The target is a Streptomyces resolvase/invertase-type recombinase catalytic domain-containing protein, possibly just one domain of it: MILEPLTEQRHVTGPLVFGYLRLVRVSRARQLALTMAISDYCRRHELTLAGVYMERCSSTPYAFVGMLDALTATRSYGVVLPTPSHLGPKAIAAERRSQLTETGAHLLLIRGEQTAPPGEGAPSLAAGGTER

The starting binder is a nanobody: QLQLVESGGGLVQPGGSLRLSCEASGFTFSLYAMYWYRQAPGKQRELVAFILSTGSTRYADSVKGRFTISRDNAKNTVYLQMNSLRPEDTAIYYCVTFDEGDANDPEYWGKGTPVTVSS

Folding the sequences together gives this model.
């Protein structure tokens, strides 16, 4: 007679976010590590991770578009990426940054600053040194 | 230049233990995930374990409960403690990392340290 109440108590401690990963030709181990990095970031910053969008095709950005739709539909606080390179090459990244801005969502970066490997403009003491 | 230098491999009897080390240089070690891979003769390279910058770890099913990965960011070093070793653990063990965290990041591999488990 009485329906068993299926009570899901969601422990929500912070703003809702999605993750986004560009995973063209990425091993399963690397994909797992990147997904865990997003989850760890969200836990440390008290963000509620709703899901991770994974782009596997370099020519058609279906996952990025789907993520934009989800951000708008859920009014999510933001999207978490490991680094800016997950938005693609510079020209495409600028367009994608603009599209994210139009949703009102924040772009959150796990590694926002990064020293390039040795080469043009790299620090002379690559292991922890700074020369420029 | 990014460098990964493994050490600690050798010959050990079944049931024995070894501790592998990998010293890293040329990048901000504390920000990167570190991986151990192995390759047995005639087989494909396989993931053994990894550890995130946060300390979170994952293991291949074949080594869970026997192997422990850890890191010391002050020493730019990742470790693999291998206990209860079996002949099937015989392989060259590689320390690995990825530079940028995207699909085009180069993979950086150490030269490897051989481990032989022989009865």
């Amino acid at each position: 007679m009485i329906l068993e109440p299926l009570t899901e108590q969601r422990h929500v401690t912070g703003p809702l976010v999605f993750g986004y990963l560009r995973l063209v030709r990425v091993s399963r181990a690397r994909q797992l590590a990147l997904t865990m990095a997003i989850s760890d970031y969200c836990r440390r910053h008290e963000l509620t991770l709703a899901g991770v969008y994974m782009e596997r095709c370099s020519s058609t950005p279906y996952a990025f578009v789907g993520m934009l739709d989800a951000l708008t539909a859920t009014r999510s606080y933001g999207v978490v990426l490991p680094t800016p390179s997950h938005l693609g090459p510079k020209a495409i990244a600028a367009e994608r940054r603009s599209q994210l801005t139009e949703t009102g969502a924040h772009l959150l970066l796990i590694r926002g600053e990064q020293t390039a490997p040795p080469g043009e403009g790299a620090p002379s003491l690559a292991a922890g040194g700074t020369e420029r | 230049q990014l460098q990964l230098v493994e050490s600690g491999g050798g010959l050990v009897q079944p049931g024995g233990s070894l501790r592998l080390s990998c010293e890293a240089s040329g990048f901000t070690f504390s920000l990167y995930a570190m991986y151990w891979y192995r390759q047995a003769p005639g087989k494909q390279r396989e993931l053994v374990a990894f550890i995130l910058s946060t300390g979170s770890t994952r293991y291949a099913d074949s080594v869970k409960g026997r192997f422990t990965i850890s890191r010391d960011n002050a020493k730019n070093t990742v470790y693999l403690q291998m206990n209860s070793l079996r002949p099937e653990d015989t392989a060259i063990y590689y320390c690995v990392t990825f530079d940028e965290g995207d699909a085009n990041d180069p993979e950086y591999w150490g030269k490897g340290t051989p481990v032989t488990v022989s009865s």

The site has two parts. Binder Phe50, Leu52, Thr54 and Ser56 in CDR2 lie along the target's helical face from Leu32 to Asp40, while CDR3 reaches target Arg30, Ser85 and His86. Numbering is sequential along each chain and follows no antibody scheme. All structures and outcomes here come from computation, and none from measurement.

## Proline at 100

What does proline in place of Glu100 do?

It is predicted to impair binding relative to the starting design, the current lead. This CDR3 glutamate only grazes target Thr83 and Arg111, and the mutant has no reliable pose to explain the loss.

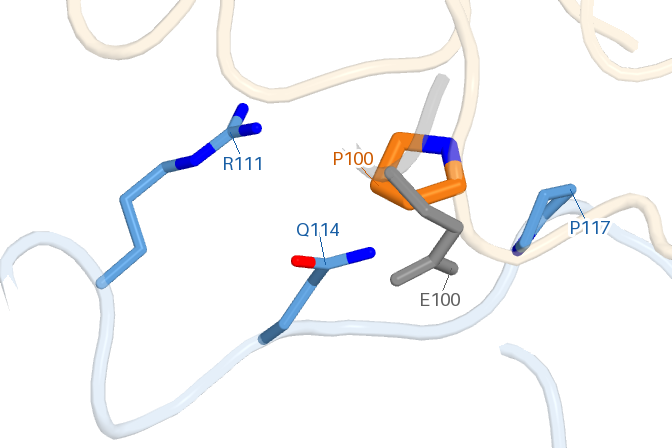
Proline (orange) in place of Glu100 (gray), overlaid on the lead's pose, with target Arg111, Gln114 and Pro117 (blue). These views use one predicted model apiece and draw its polar contacts as dashes; the text follows the consensus of the predictions, so the two can differ.

## Leucine at 100

How about leucine in place of Glu100?

This mutant is also a poorer predicted binder, with an uncertain placement. Leucine spares the backbone proline's constraint, so the shared problem may be losing a negative charge near target Arg111.

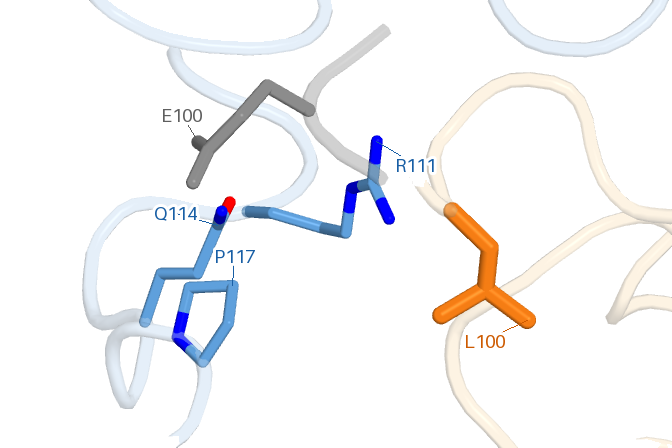
Leucine in place of Glu100, overlaid on the lead's pose, with target Arg111 and Gln114.

## Positions 52, 101 and 105

What comes of tyrosine in place of Leu52, threonine in place of Gly101 and asparagine in place of Asp105?

Together they are expected to reduce affinity. Leu52 rests against target Ala33, Met36 and Ala37, while Gly101 and Asp105 make backbone hydrogen bonds to target His86 and Arg30, respectively. Tyrosine might crowd the helix, but the pose is unreliable and no mutation is isolated.

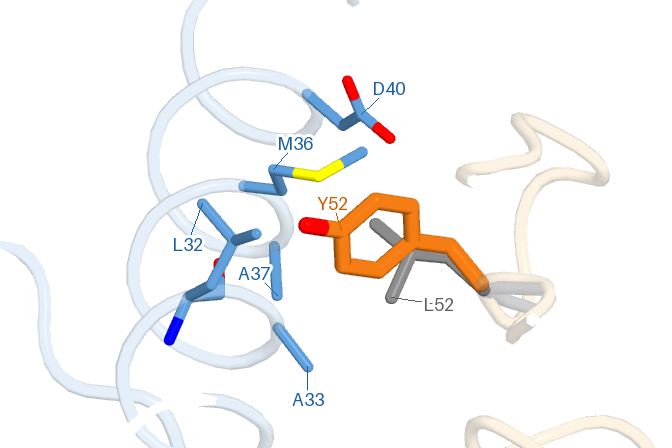
Tyrosine in place of Leu52, overlaid on the lead's pose, with target Ala33, Met36 and Ala37.

## Positions 54, 100 and 102

How does the binder fare with serine in place of Thr54, leucine in place of Glu100 and serine in place of Asp102?

It is less likely to bind, by the model, and cannot be placed reliably. Hydrogen bonds from Thr54 to target Asp40 and from Asp102 to target Ser85 are at stake, though the leucine is already unfavorable alone.

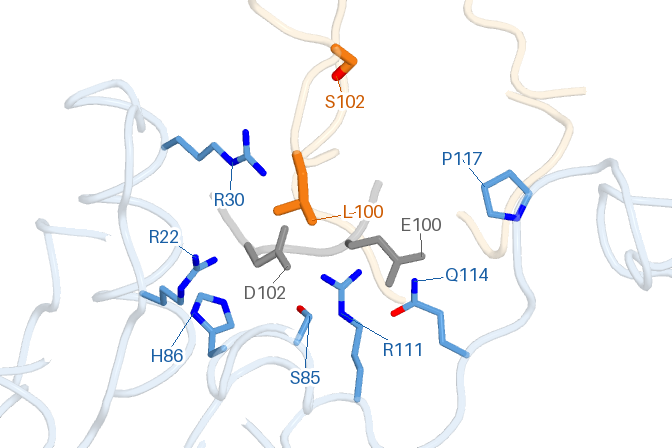
Leucine and serine in place of Glu100 and Asp102, overlaid on the lead's pose, with target Arg30, Ser85 and Arg111.

## Leucine at 56

What happens with leucine in place of Ser56?

The mutant is predicted to bind more weakly. Its pose is uncertain, but leucine lacks a hydroxyl, so serine's hydrogen bond to target Asp40 is probably lost.

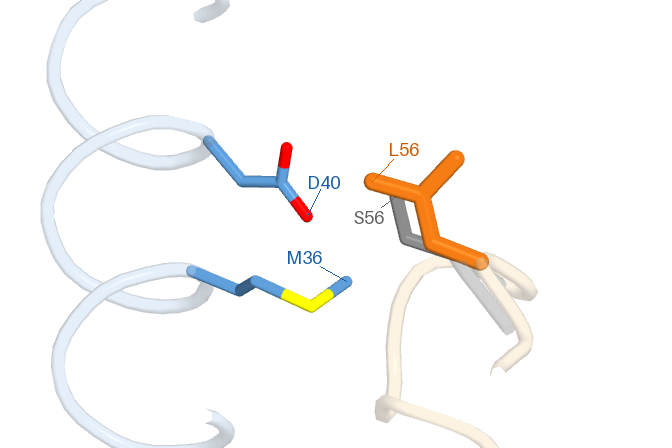
Leucine in place of Ser56, with target Met36 and Asp40.

## Alanine at 26

Does alanine in place of Gly26 matter?

It is expected to reduce affinity. This CDR1 glycine has no lasting target contact and the mutant has no dependable pose, so contacts leave the result unexplained.

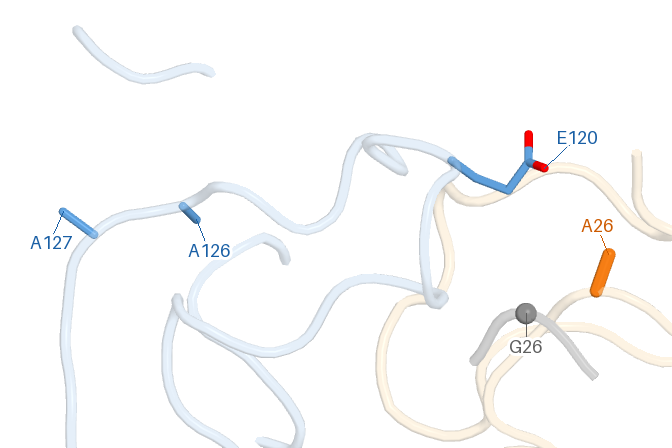
Alanine in place of Gly26, with target Glu120, Ala126 and Ala127.

## Positions 27, 99 and 102

What about tyrosine in place of both Phe27 and Asp99, with asparagine in place of Asp102?

The combination is a poorer predicted binder, with no clear placement. Phe27 makes no stable contact, Asp99 brushes target Arg111, and Asp102 hydrogen-bonds to target Arg30 and Ser85. Removing two negative charges near arginines may contribute.

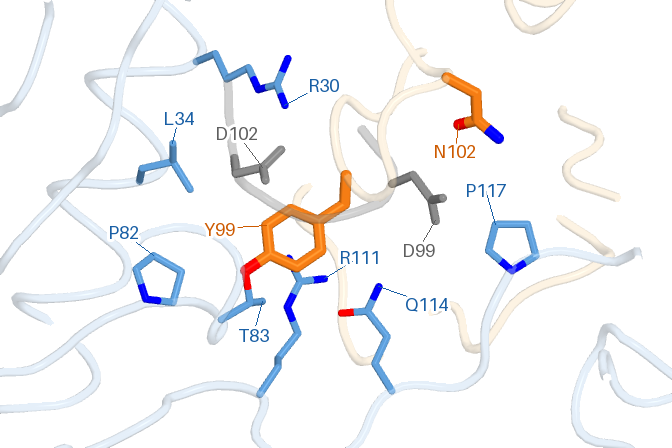
Asparagine and tyrosine in place of Asp102 and Asp99, overlaid on the lead's pose, with target Arg30 and Arg111.

## Phenylalanine at 99

What is the effect of phenylalanine in place of Asp99?

It is predicted to impair binding. No trustworthy pose emerges, but an aromatic ring would give up any charge attraction between the aspartate and target Arg111.

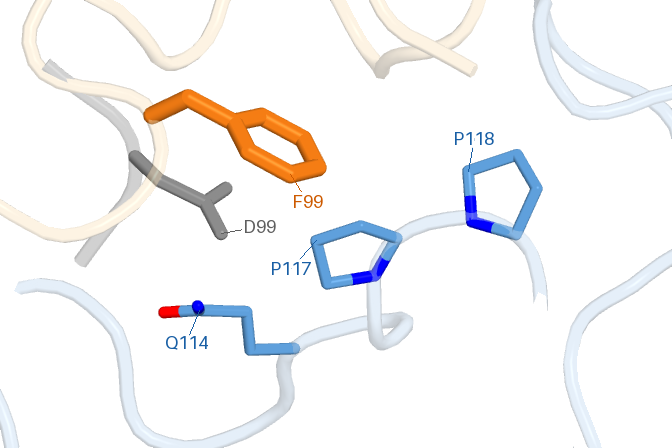
Phenylalanine in place of Asp99, overlaid on the lead's pose, with target Gln114, Pro117 and Pro118.

## Threonine at 100

How does threonine in place of Glu100 compare?

By the model, this mutant is less likely to bind, and its position is unresolved. Polarity alone apparently cannot replace glutamate's charge or reach.

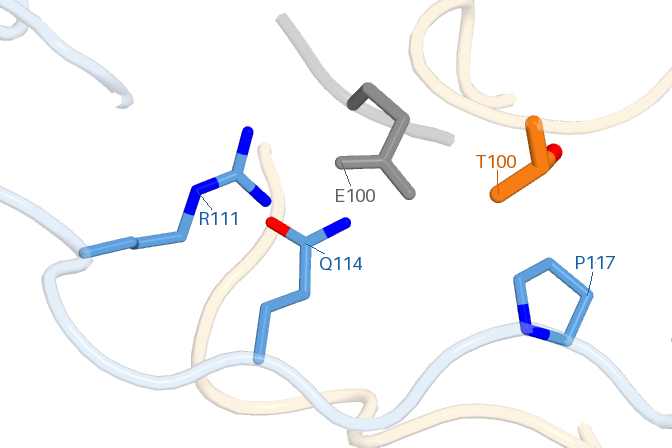
Threonine in place of Glu100, overlaid on the lead's pose, with target Arg111 and Gln114.

## Asparagine at 54

And asparagine in place of Thr54?

The mutant is predicted to bind more weakly. Threonine hydrogen-bonds to target Asp40 and lies against it and Arg44. Asparagine's longer side chain may suit that geometry less well, though the pose is too uncertain to tell.

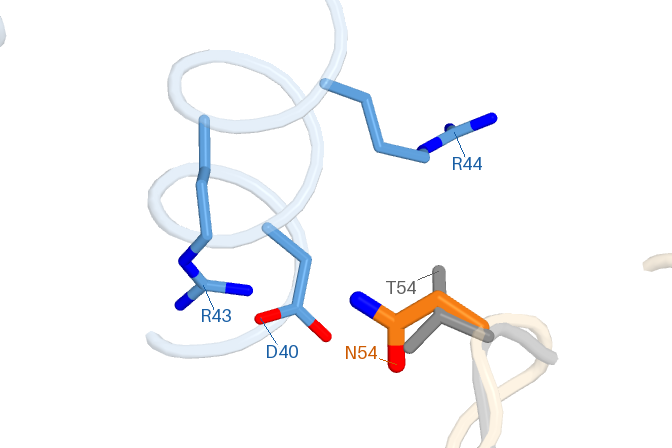
Asparagine in place of Thr54, overlaid on the lead's pose, with target Asp40, Arg43 and Arg44.

## Leucine at 101

What does leucine in place of Gly101 do?

It is expected to enhance affinity, and this mutant becomes the current lead. The backbone hydrogen bond to target His86 remains, while the new side chain nestles against target Pro82, Ile110 and Arg111. Leucine plausibly buries nonpolar surface that glycine, with no side chain, leaves uncovered.

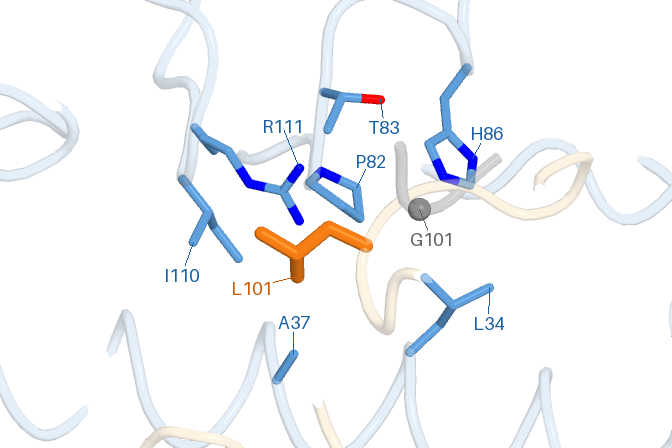
Leucine in place of Gly101, with target Pro82, His86, Ile110 and Arg111.

## Isoleucine at 100

What follows from isoleucine in place of Glu100?

The mutant is a far poorer predicted binder than the current lead and has no reliable pose. Glutamate now only skims target Leu34, too little contact to explain the drop. Its charge or its influence on loop shape may matter more.

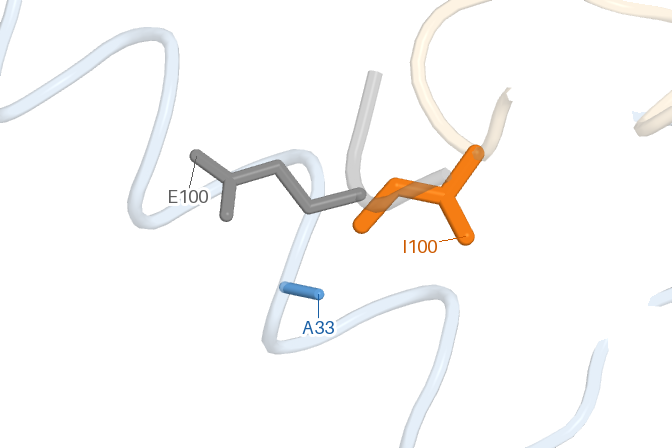
Isoleucine in place of Glu100, with target Ala33.

## Positions 30, 50 and 101

How do threonine in place of Ser30, valine in place of Phe50 and glycine in place of Leu101 work together?

They are predicted to impair binding. Phe50 covers target Leu32, Ala33 and Met36, whereas valine hardly reaches Leu32 and Met36. Glycine makes backbone hydrogen bonds to target Thr83 and His86 but forfeits leucine's packing, and binder position 30 still lacks steady contact. The lost packing probably outweighs gains by binder Leu31 and Arg58 against target Arg111 and Leu32.

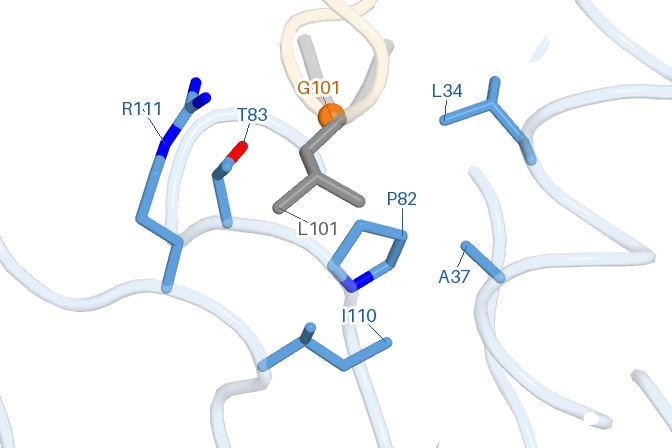
Glycine in place of Leu101, with target Pro82, Ile110 and Arg111.

## Methionine at 102

What happens with methionine in place of Asp102?

It is expected to reduce affinity. A hydrogen bond to target Ser85 gives way to packing against Thr83 and Ser85. Neighboring binder residues gain backbone hydrogen bonds, but these apparently do not make up for the aspartate.

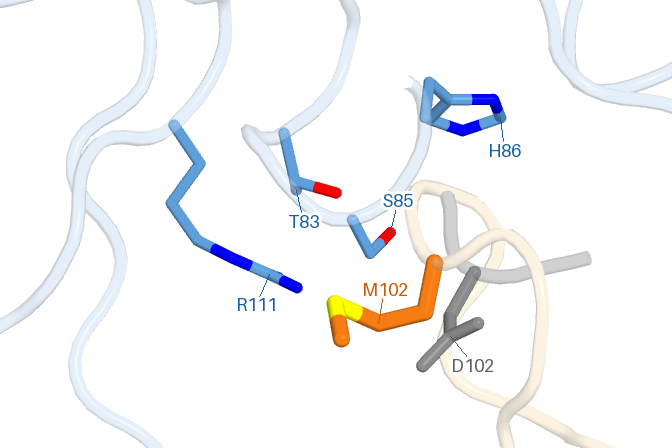
Methionine in place of Asp102, with target Thr83 and Ser85.

## Positions 28, 57 and 103

What about tyrosine in place of both Thr28 and Thr57, with tryptophan in place of Ala103?

This mutant is predicted to bind more weakly. Tryptophan keeps alanine's backbone hydrogen bond to target Arg30, bonds to Ser85's backbone and presses against Arg22, Val26, Ser85 and His86. Binder position 28 still lacks steady contact, and 57 still grazes target Met36. The contacts do not account for the loss.

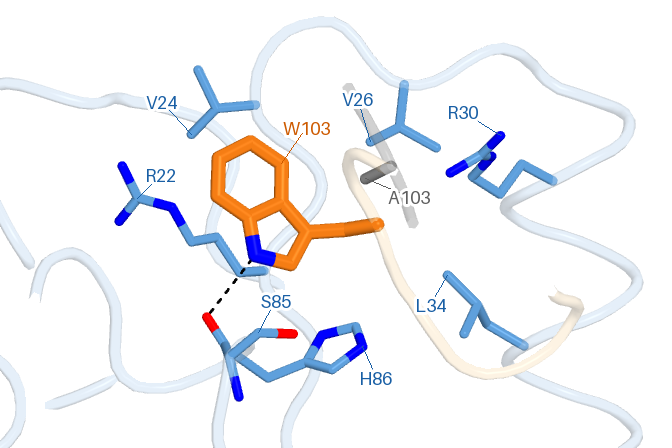
Tryptophan in place of Ala103, with target Arg22, Val26, Ser85 and His86.

## Positions 35, 57 and 98

What results from valine in place of Tyr35, histidine in place of Thr57 and glutamate in place of Phe98?

The mutant is far less likely to bind, by the model, and its placement is unclear. Tyr35 and Phe98 lean on target Ala33 and Arg30, respectively, while Thr57 scarcely meets target Met36. Losing two aromatic rings may be costly, but the individual effects cannot be separated.

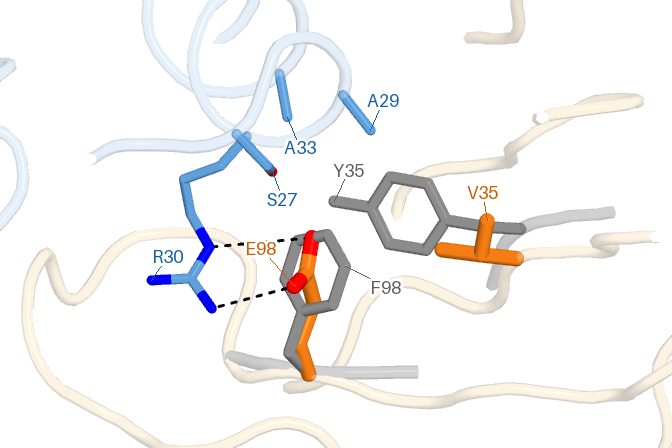
Glutamate and valine in place of Phe98 and Tyr35, with target Arg30 and Ala33.

## Asparagine at 98

How does asparagine in place of Phe98 fare?

This mutant is predicted to bind far more tightly and becomes the current lead. Asparagine still sits against target Arg30. Binder Asp99 gains a backbone hydrogen bond to that arginine, and binder Glu107 a hydrogen bond to target Ser27. A smaller, polar residue may let CDR3 settle closer.

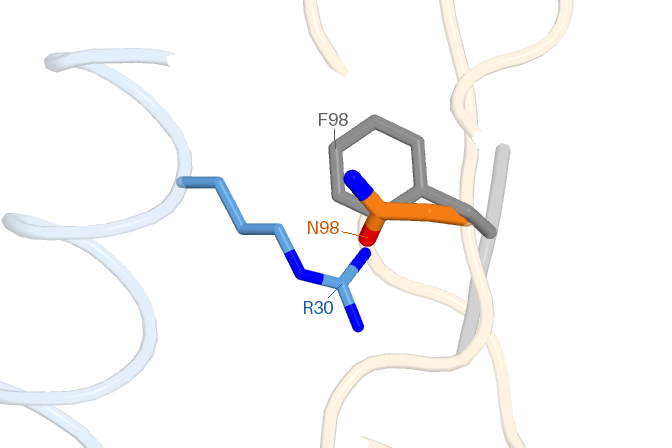
Asparagine in place of Phe98, with target Arg30.

## Positions 31, 103 and 104

What comes of tryptophan in place of Leu31, asparagine in place of Ala103 and threonine in place of Asn104?

They are predicted to improve binding, and all three are kept. Where leucine only brushes target Arg111, tryptophan packs against it and adds a backbone hydrogen bond. Alanine has a backbone hydrogen bond to target Ser85 and touches both Ser85 and His86. Asparagine keeps the His86 contact and hydrogen-bonds to target Ser85 and the backbone of Arg22. Binder position 104 grazes Ser85 either way. Positions 31 and 103 are plausible contributors, but neither is tested alone.

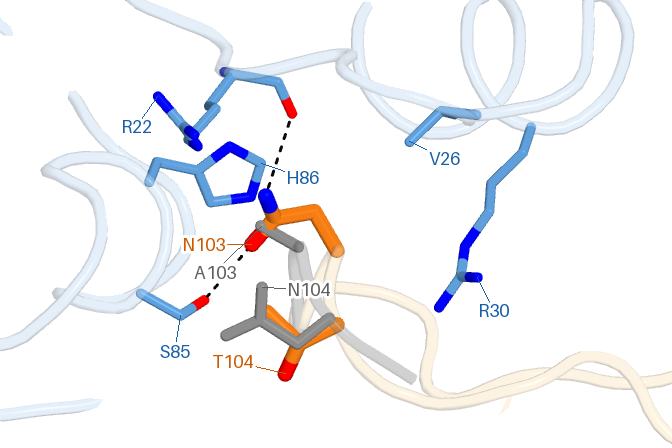
Asparagine and threonine in place of Ala103 and Asn104, with target Arg22, Ser85 and His86.

## What does this target want?

The best design overall, a far better predicted binder than the start, carries Trp31, Asn98, Leu101, Asn103 and Thr104: QLQLVESGGGLVQPGGSLRLSCEASGFTFSWYAMYWYRQAPGKQRELVAFILSTGSTRYADSVKGRFTISRDNAKNTVYLQMNSLRPEDTAIYYCVTNDELDNTDPEYWGKGTPVTVSS

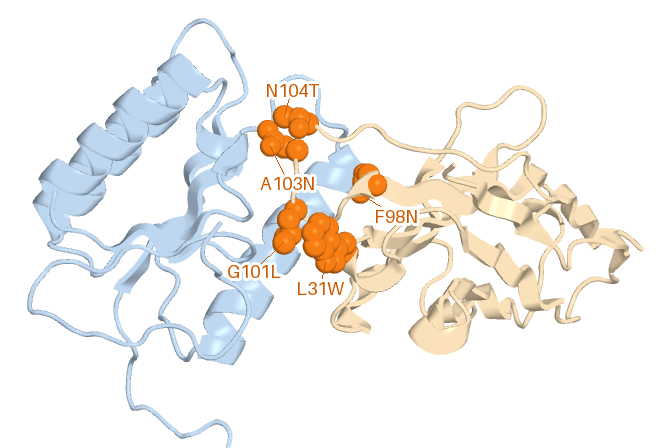
The final complex, with the target pale blue, the binder pale orange and the changed side chains as orange spheres.

Along the helix, the predictions favor keeping aromatic and nonpolar binder residues Tyr35, Leu47, Phe50 and Leu52 over target Ala29 to Ala37, with small hydroxyl-bearing Thr54 and Ser56 at target Asp40.

In CDR3, the clearest preferences are compact, polar Asn98 beside target Arg30 and hydrophobic Leu101 against target Pro82, Ile110 and Arg111. That arginine also meets binder Trp31 and forms a salt bridge with binder Asp99. Polar binder residues complete the interface: Asp102 and Asn103 bond to target Ser85, Glu107 bonds to target Ser27, and Asp102 and Asp105 make backbone hydrogen bonds to target Arg30.

The predictions disfavor trading binder Asp99 or Asp102 for hydrophobic residues, enlarging Thr54 or Ser56, and alanine at Gly26. Every replacement tried for Glu100 also fares worse despite its slight contact, so a residue that hardly touches the target is not necessarily free to change.